# Side-chain swaps in a minibinder against a *Sessilibacter corallicola* class I SAM-dependent methyltransferase

Target sequence: MNTSSHNLCPLCGEATVFFQEDKKRRYFLCHNCSLVHVPAEYQLSNEHEKEEYDKHENSFEDDGYRQFLSRMLTPVLGVISDHSVGMDFGCGPAPVLASMFRDYGHDVSIYDKYYFSDESVFDKKYDFVVTTEVIEHLADPWHQLLKIKRCIKPNGILGVMTKRWLSAERFRGWHYKNDPTHIVFFHEQTFRYLANQWQVNVEFIGSDVVLFKGMNTDTGDE

Starting binder: MTLEEKMEEVRQKLRENVFSSPEAKEEAERMFSEFLEKRKKGDYYDYQLMDMADDILDYIEENR

Here is the predicted structure of the unmutated complex.
Amino acid sequence: MNTSSHNLCPLCGEATVFFQEDKKRRYFLCHNCSLVHVPAEYQLSNEHEKEEYDKHENSFEDDGYRQFLSRMLTPVLGVISDHSVGMDFGCGPAPVLASMFRDYGHDVSIYDKYYFSDESVFDKKYDFVVTTEVIEHLADPWHQLLKIKRCIKPNGILGVMTKRWLSAERFRGWHYKNDPTHIVFFHEQTFRYLANQWQVNVEFIGSDVVLFKGMNTDTGDE
Amino acid sequence: MTLEEKMEEVRQKLRENVFSSPEAKEEAERMFSEFLEKRKKGDYYDYQLMDMADDILDYIEENR
Repeated sequence: MNTSSHNLCPLCGEATVFFQEDKKRRYFLCHNCSLVHVPAEYQLSNEHEKEEYDKHENSFEDDGYRQFLSRMLTPVLGVISDHSVGMDFGCGPAPVLASMFRDYGHDVSIYDKYYFSDESVFDKKYDFVVTTEVIEHLADPWHQLLKIKRCIKPNGILGVMTKRWLSAERFRGWHYKNDPTHIVFFHEQTFRYLANQWQVNVEFIGSDVVLFKGMNTDTGDE
Repeated sequence: MTLEEKMEEVRQKLRENVFSSPEAKEEAERMFSEFLEKRKKGDYYDYQLMDMADDILDYIEENR
């Protein structure tokens, strides 16, 4: 069997198997962590990816987008202290979620690889980090998620918003897989795998929000 | 799959009544009613409505 690098899970490194294909792309499943990924040959260039992002941004209305972001805002507000320090990872060109947290008195740094790319934000430690509609775009999700985790204080919070695939049958008709910039698809078991690796608690809220709680820094091998 | 096709799939699943409990059916119906109201209001783009329809289909699948 061909053992090219696109056959390895970009999160856990184990071998993957063919899962499905549609008219445009092929999808591979990791039986270890349940991540589904799209091989590199189907992934967009940075220029084309940014073009797709610009389309999505132009499609959002302020009220609808704020309501969407409230699905993350509300549960995080329920677990963080007043005047917490946070980061919005992958904030896009208009950092609306960061602004919403700031309206509640929190100090929120912003980062986006295209629009706000100052890497010094990763030199700080945060009470919370939120990332919405980001992790499905990551070609190297393990490295990026680890980079985020390392910025979180002991007992800090990581909030992730991304749709989760449910079953092979539902995946076949799932709109979320049709976005050409979506290249990794998380399952509930994928987030439980991460929680086990990090020895933290995980809570699932609705269909697309995950909170990791009880972060610690005693992994030792940073 | 078009939005109209997804809406018809939801209607069909609700008619089939294969839910694990009456409460699960009631919640799926509430989700679909809310979806229809948001679609009628016109404040949402097609991809947002598609995501909502998929959420309903996922809920139904989980509660068979």

All structures and effects on binding described here were computed, and none has been tested by experiment.

## Design 1: binder position 38

The thing to know about histidine in place of Lys38 is that it greatly weakened predicted binding relative to the starting binder, which served as the first template. Lys38, in helix 2, had only grazed the target's Gln67. The variant could not be placed reliably on the target, a loss that so slight a contact did not explain.

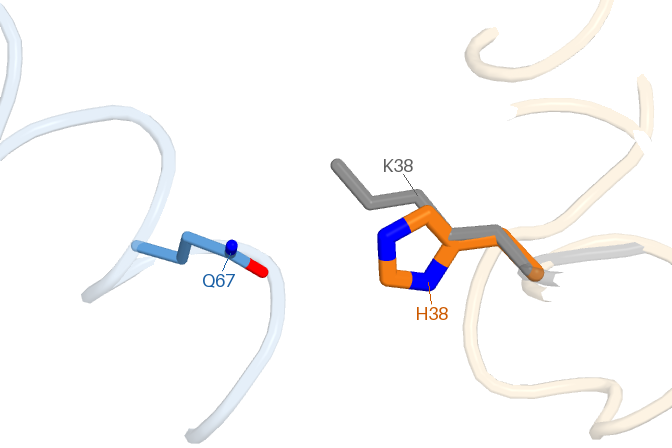
Histidine in place of Lys38, overlaid on the template's pose near the target's Gln67, with the old side chain gray, the new one orange and target residues blue. Only one of the repeated predictions is pictured each time, with dashes for its possible hydrogen bonds; the text counts only contacts that most of the models share.

## Design 2: binder positions 44 and 55

In the variant with threonine in place of Tyr44 and glutamate in place of Asp55, predicted recognition about equaled the template's. The loop residue Tyr44 had rested on the target's Gly64 and hydrogen-bonded to its Gln67, whereas threonine made no lasting contact. In helix 3, Glu55 kept a hydrogen bond to the target's Ser207 but lost the salt bridge to its Lys163. A new hydrogen bond from binder Glu61 to target Ser167 may have compensated. Neither swap was kept.

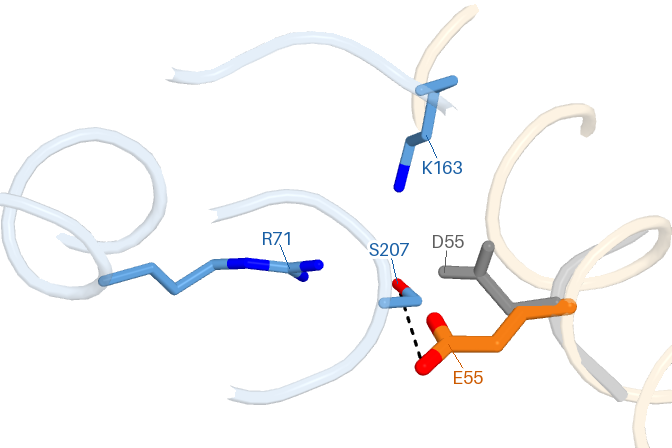
Glutamate in place of Asp55, with the target's Arg71, Lys163 and Ser207.

## Design 3: binder positions 45 and 54

Phenylalanine in place of Tyr45, together with glutamate in place of Asp54, was predicted to be highly unfavorable for binding. The model found no dependable pose, and both swaps were dropped. Tyr45 had lain against the target's Ser59. Asp54, in helix 3, had engaged the target's Arg170 by a salt bridge, Trp174 by packing and the His175 backbone by a hydrogen bond. A longer acid may have fitted that network poorly, although neither swap was tested alone.

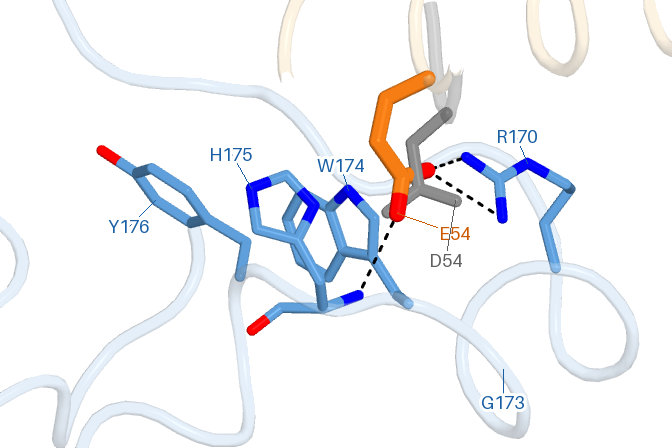
Glutamate in place of Asp54, with the target's Arg170, Trp174 and His175.

## Design 4: binder positions 51 and 54

With tyrosine in place of Asp51 and valine in place of Asp54, modeled binding was far weaker than for the template, which was retained. No convincing complex emerged. Asp51, in helix 3, had packed against the target's Lys163, and tyrosine demanded much more room. Valine could form neither the salt bridge nor the side-chain hydrogen bond of Asp54. Either swap could have been responsible.

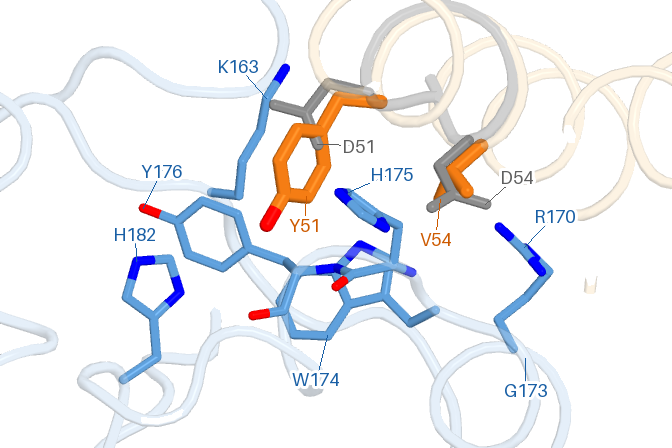
Tyrosine in place of Asp51 and valine in place of Asp54, overlaid on the template's pose near the target's Lys163, Arg170 and His175.

## Design 5: binder position 43

Isoleucine in place of Asp43 strengthened the predicted interaction. The loop aspartate had made no persistent contact, but isoleucine packed against the target's Asp63 and Gly64. Nearby, binder Tyr45 left the target's Ser59 and hydrogen-bonded to its Asp62. Removing a negative charge beside this acidic stretch, while adding nonpolar surface, probably helped. This design became the template.

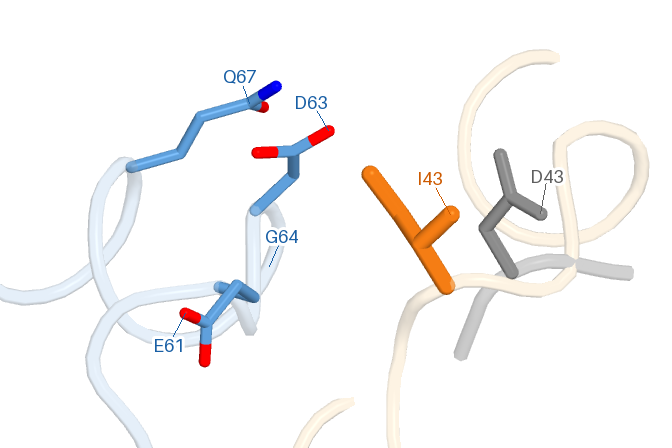
Isoleucine in place of Asp43, with the target's Asp63, Gly64 and Gln67.

## Design 6: binder position 57

In the variant with isoleucine in place of Leu57, predicted recognition was far poorer than in the template. Leu57, in helix 3, had packed against the target's Arg170, and its isomer gave no trustworthy pose. Isoleucine branches closer to the backbone, which may have spoiled the fit or the helix. Leucine stayed.

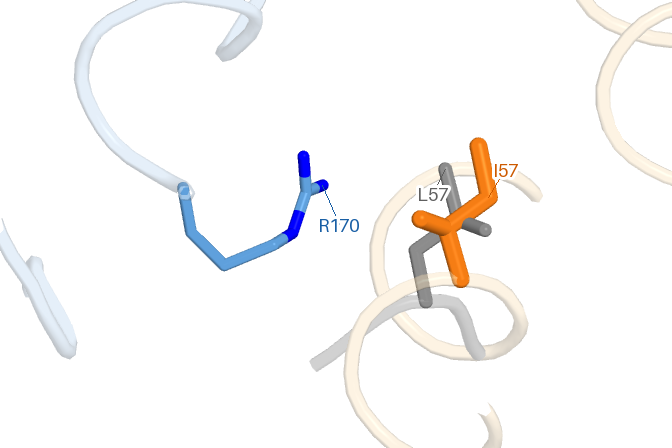
Isoleucine in place of Leu57, with the target's Arg170.

## Design 7: binder position 55

Lysine in place of Asp55 was strongly unfavorable for modeled binding and was discarded. Asp55 had paired with the target's Lys163 and hydrogen-bonded to its Ser207, but the lysine variant found no settled position. Since glutamate had been tolerated in design 2 without the salt bridge, the likelier problem was a positive charge near the target's Lys163 and Arg71.

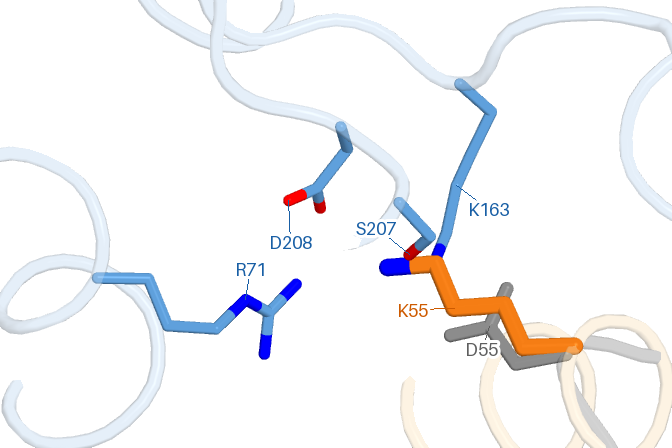
Lysine in place of Asp55, overlaid on the template's pose near the target's Arg71, Lys163, Ser207 and Asp208.

## Design 8: binder position 50

With phenylalanine in place of Met50, predicted binding was stronger than for the template. Both side chains packed from helix 3 against the target's His175, but a flat, rigid ring plausibly suited the imidazole better than a flexible chain did. Binder Tyr45 also returned to the target's Ser59 and hydrogen-bonded to its backbone. Phe50 was carried forward.

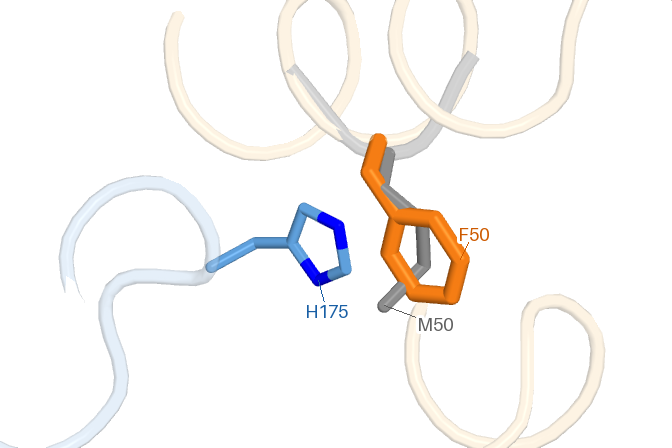
Phenylalanine in place of Met50, with the target's His175.

## Design 9: binder positions 45 and 48

The thing to know about leucine in place of both Tyr45 and Gln48 is that the pair strengthened the computed interaction. Leu45 gave up the contacts with the target's Ser59 and only brushed its Asp62. In helix 3, Gln48 had skimmed the target's Gly64, Tyr65 and Phe68, whereas Leu48 packed against that phenylalanine. This hydrophobic contact was a plausible source of the gain, though the swaps were not separated. Both entered the template.

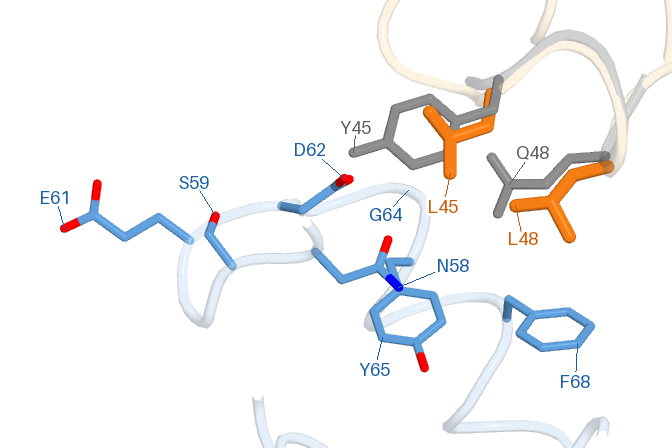
Leucine in place of Tyr45 and Gln48, with the target's Ser59, Asp62 and Phe68.

## Design 10: binder position 51

In the variant with tyrosine alone in place of Asp51, predicted recognition fell far below the template's. The aspartate had lain against the target's Lys163, and the tyrosine variant had no credible pose. This template apparently could not accommodate the ring, and it remained unchanged.

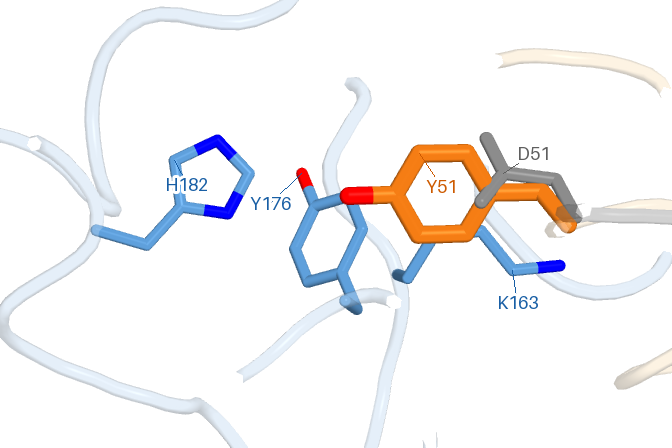
Tyrosine in place of Asp51, overlaid on the template's pose near the target's Lys163, Tyr176 and His182.

## Design 11: binder position 45

Lysine in place of Leu45 was about neutral for predicted binding. Where leucine had scarcely reached the target, lysine formed a salt bridge with its Asp62 and hydrogen bonds to its Asn58 and the backbone of its Glu57. Binder Glu61, however, lost its hydrogen bond to target Ser167. The new polar contacts may have gained little over contacts with water. Leu45 stayed.

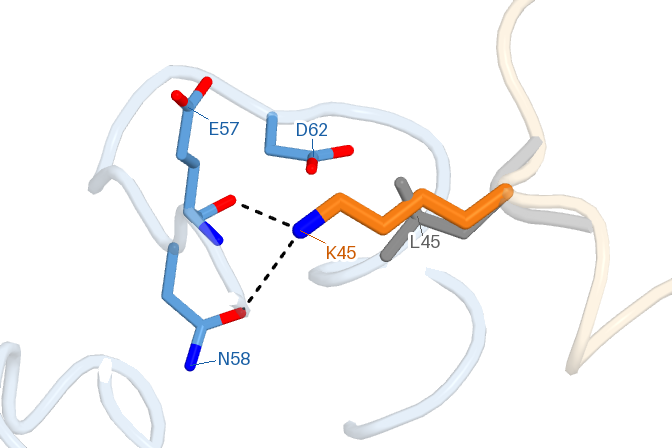
Lysine in place of Leu45, with the target's Glu57, Asn58 and Asp62.

## Design 12: binder position 52

With tyrosine in place of Met52, modeled binding was weaker than for the template. Neither side chain at this helix 3 position held a contact with the target, so the interface offered no explanation. The swap was set aside.

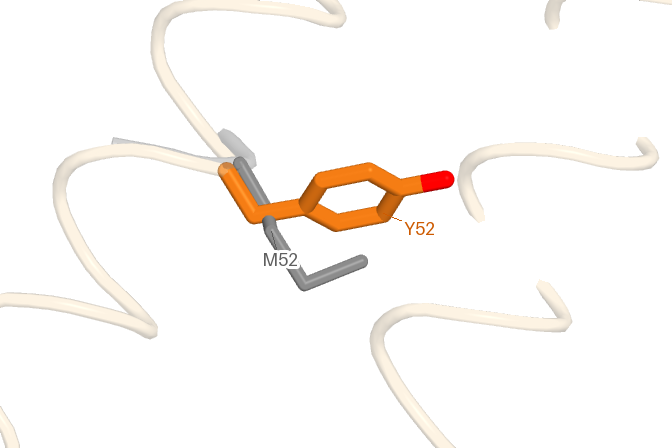
Tyrosine in place of Met52, with no target residue close enough to be drawn.

## Design 13: binder position 61

Arginine in place of Glu61 sharply weakened the predicted interaction and was not kept. Late in helix 3, Glu61 had packed against the target's Leu166 and Arg170 and hydrogen-bonded to its Ser167, despite the like charge of its Glu169. Arginine might have paired with that acid, but the variant could not be docked with confidence. Repulsion from the target's Arg170 was one possible cause.

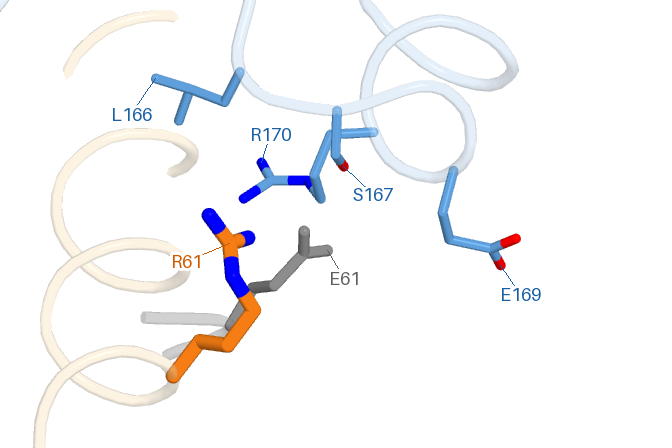
Arginine in place of Glu61, with the target's Leu166, Ser167, Glu169 and Arg170.

## Design 14: binder position 6

In the variant with tyrosine in place of Lys6, predicted recognition was poorer than in the template. Lys6, in helix 1, had hydrogen-bonded to the backbone of the target's Gly173, close to its positively charged Arg170. Tyrosine kept that bond, packed against the target's His175 and bonded to that residue's backbone too.

Elsewhere, binder Asp51 gained a salt bridge to target Arg71, while hydrogen bonds were lost between binder Tyr44 and target Gln67 and between binder Asp54 and target Arg170. These mixed changes did not clearly explain the decline, and the template stood.

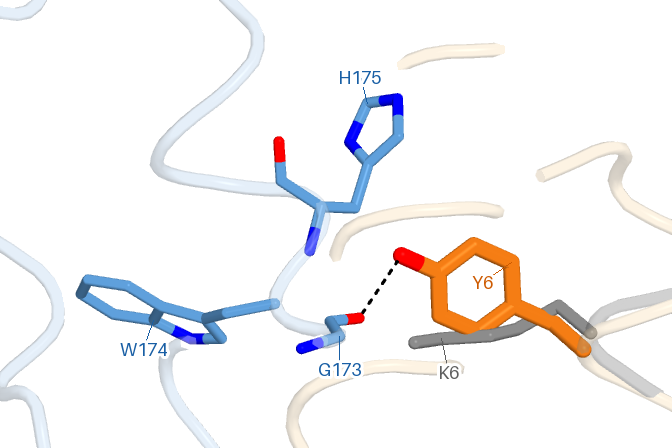
Tyrosine in place of Lys6, with the target's Gly173, Trp174 and His175.

## Design 15: binder position 61

Phenylalanine in place of Glu61 was favorable for predicted binding. The ring gave up the hydrogen bond to the target's Ser167 and instead packed against that residue, Glu169 and Arg170. With opposite charges side by side on the target, a neutral ring presumably escaped the repulsion that either glutamate or arginine would meet. This design became the template.

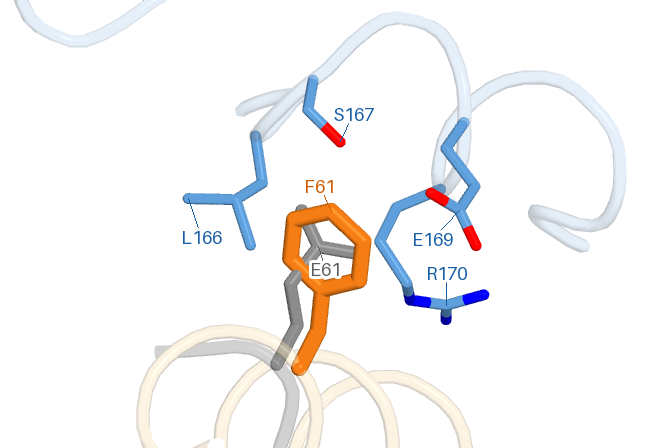
Phenylalanine in place of Glu61, with the target's Leu166, Ser167, Glu169 and Arg170.

## Design 16: binder position 52

With tyrosine in place of Met52, now alongside Phe61, computed binding was about the same as for the template. Again neither side chain engaged the target, and binder Tyr44 lost its packing against target Gln67. The contacts did not show why the earlier penalty had disappeared. The swap was not adopted.

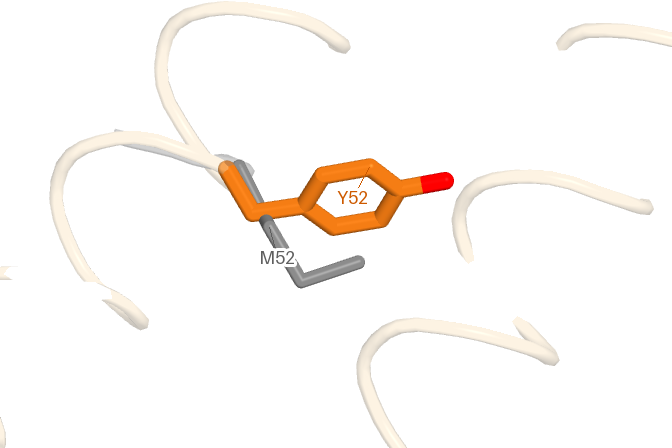
Tyrosine in place of Met52, with no target residue within drawing range.

## Design 17: binder positions 6, 51 and 52

The thing to know about tyrosine in place of Lys6, Asp51 and Met52 together is that it strengthened the predicted interaction. Whereas Asp51 had packed only against the target's Lys163, Tyr51 lay among its Phe68, Glu133, Lys163, Tyr176 and Asp208. It hydrogen-bonded to both acids and made a backbone hydrogen bond with the lysine. Such a site suited a ring tipped with a hydroxyl.

Tyr52 now reached the target's Phe68. Tyr6 made the same contacts as in design 14 and added a hydrogen bond to the target's Arg170, where Lys6 had presented a like charge. None of these swaps had helped alone, so the gain seemed to depend on their combination, perhaps also on binder Phe61. All three entered the template.

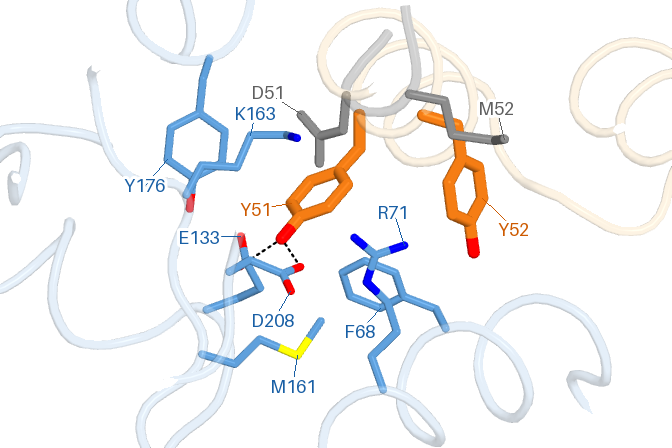
Tyrosine in place of Asp51 and Met52, with the target's Phe68, Glu133, Lys163, Tyr176 and Asp208.

## Design 18: binder positions 6, 50 and 61

In the variant with lysine in place of Tyr6, methionine in place of Phe50 and alanine in place of Phe61, predicted recognition was poorer than in the template. On the target, Lys6 held only the Gly173 backbone, Met50 still packed against His175, and Ala61 touched only Arg170. Binder Tyr51 also lost contact with target Glu133. The three rings probably supported the wider interface, but their shares could not be separated. None of the swaps was kept.

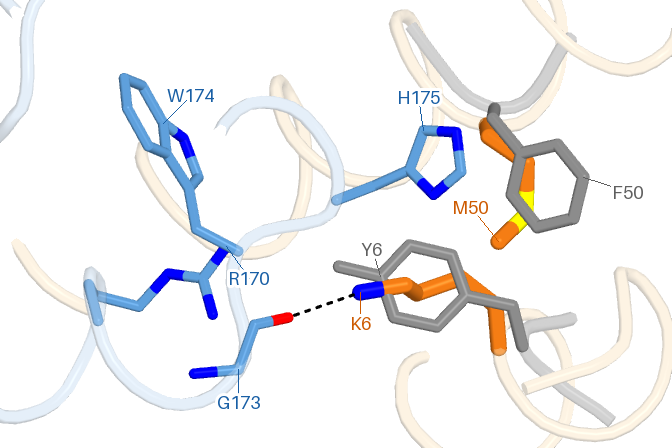
Lysine in place of Tyr6 and methionine in place of Phe50, with the target's Arg170, Gly173 and His175.

## The resulting binder

Design 17 was the best overall, with a confidently modeled interface and predicted binding far better than that of the starting binder. It had acquired Tyr6, Ile43, Leu45, Leu48, Phe50, Tyr51, Tyr52 and Phe61.

Final sequence: MTLEEYMEEVRQKLRENVFSSPEAKEEAERMFSEFLEKRKKGIYLDYLLFYYADDILDYIFENR

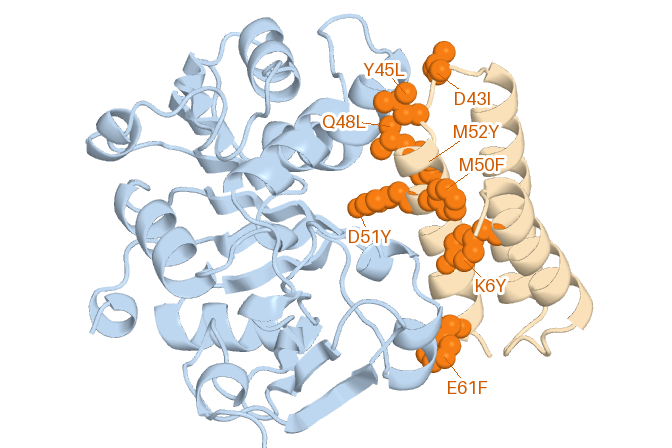
The final complex, with the target pale blue, the binder pale orange and side chains that differ from the start as orange spheres.

## What the target wants from a binder

The predictions favored an interface carried by the binder's helix 3, with acids facing the target's basic residues. In the final model, binder Asp54 and Asp58 paired with target Arg170, and binder Asp55 paired with target Arg71 and Lys163. Binder Leu57 packed against the same Arg170.

Around these, the models favored nonpolar and aromatic binder side chains: isoleucine at 43 against the target's Asp63 and Gly64, phenylalanine at 50 against its His175, and phenylalanine at 61 across its Glu169 and Arg170. Leucine at 48, introduced with Leu45, covered the target's Phe68. Tyrosine at 51 reached the target's Glu133 and Asp208, but was favored only when introduced with tyrosines at 6 and 52. Extra polar contacts from binder position 45 brought no clear benefit.

The predictions argued against positive charge at binder positions 55 and 61, isoleucine at 57, histidine at 38, and adding any of the three tyrosines singly. They also favored keeping binder Asp54, although both failed replacements were accompanied by a second swap.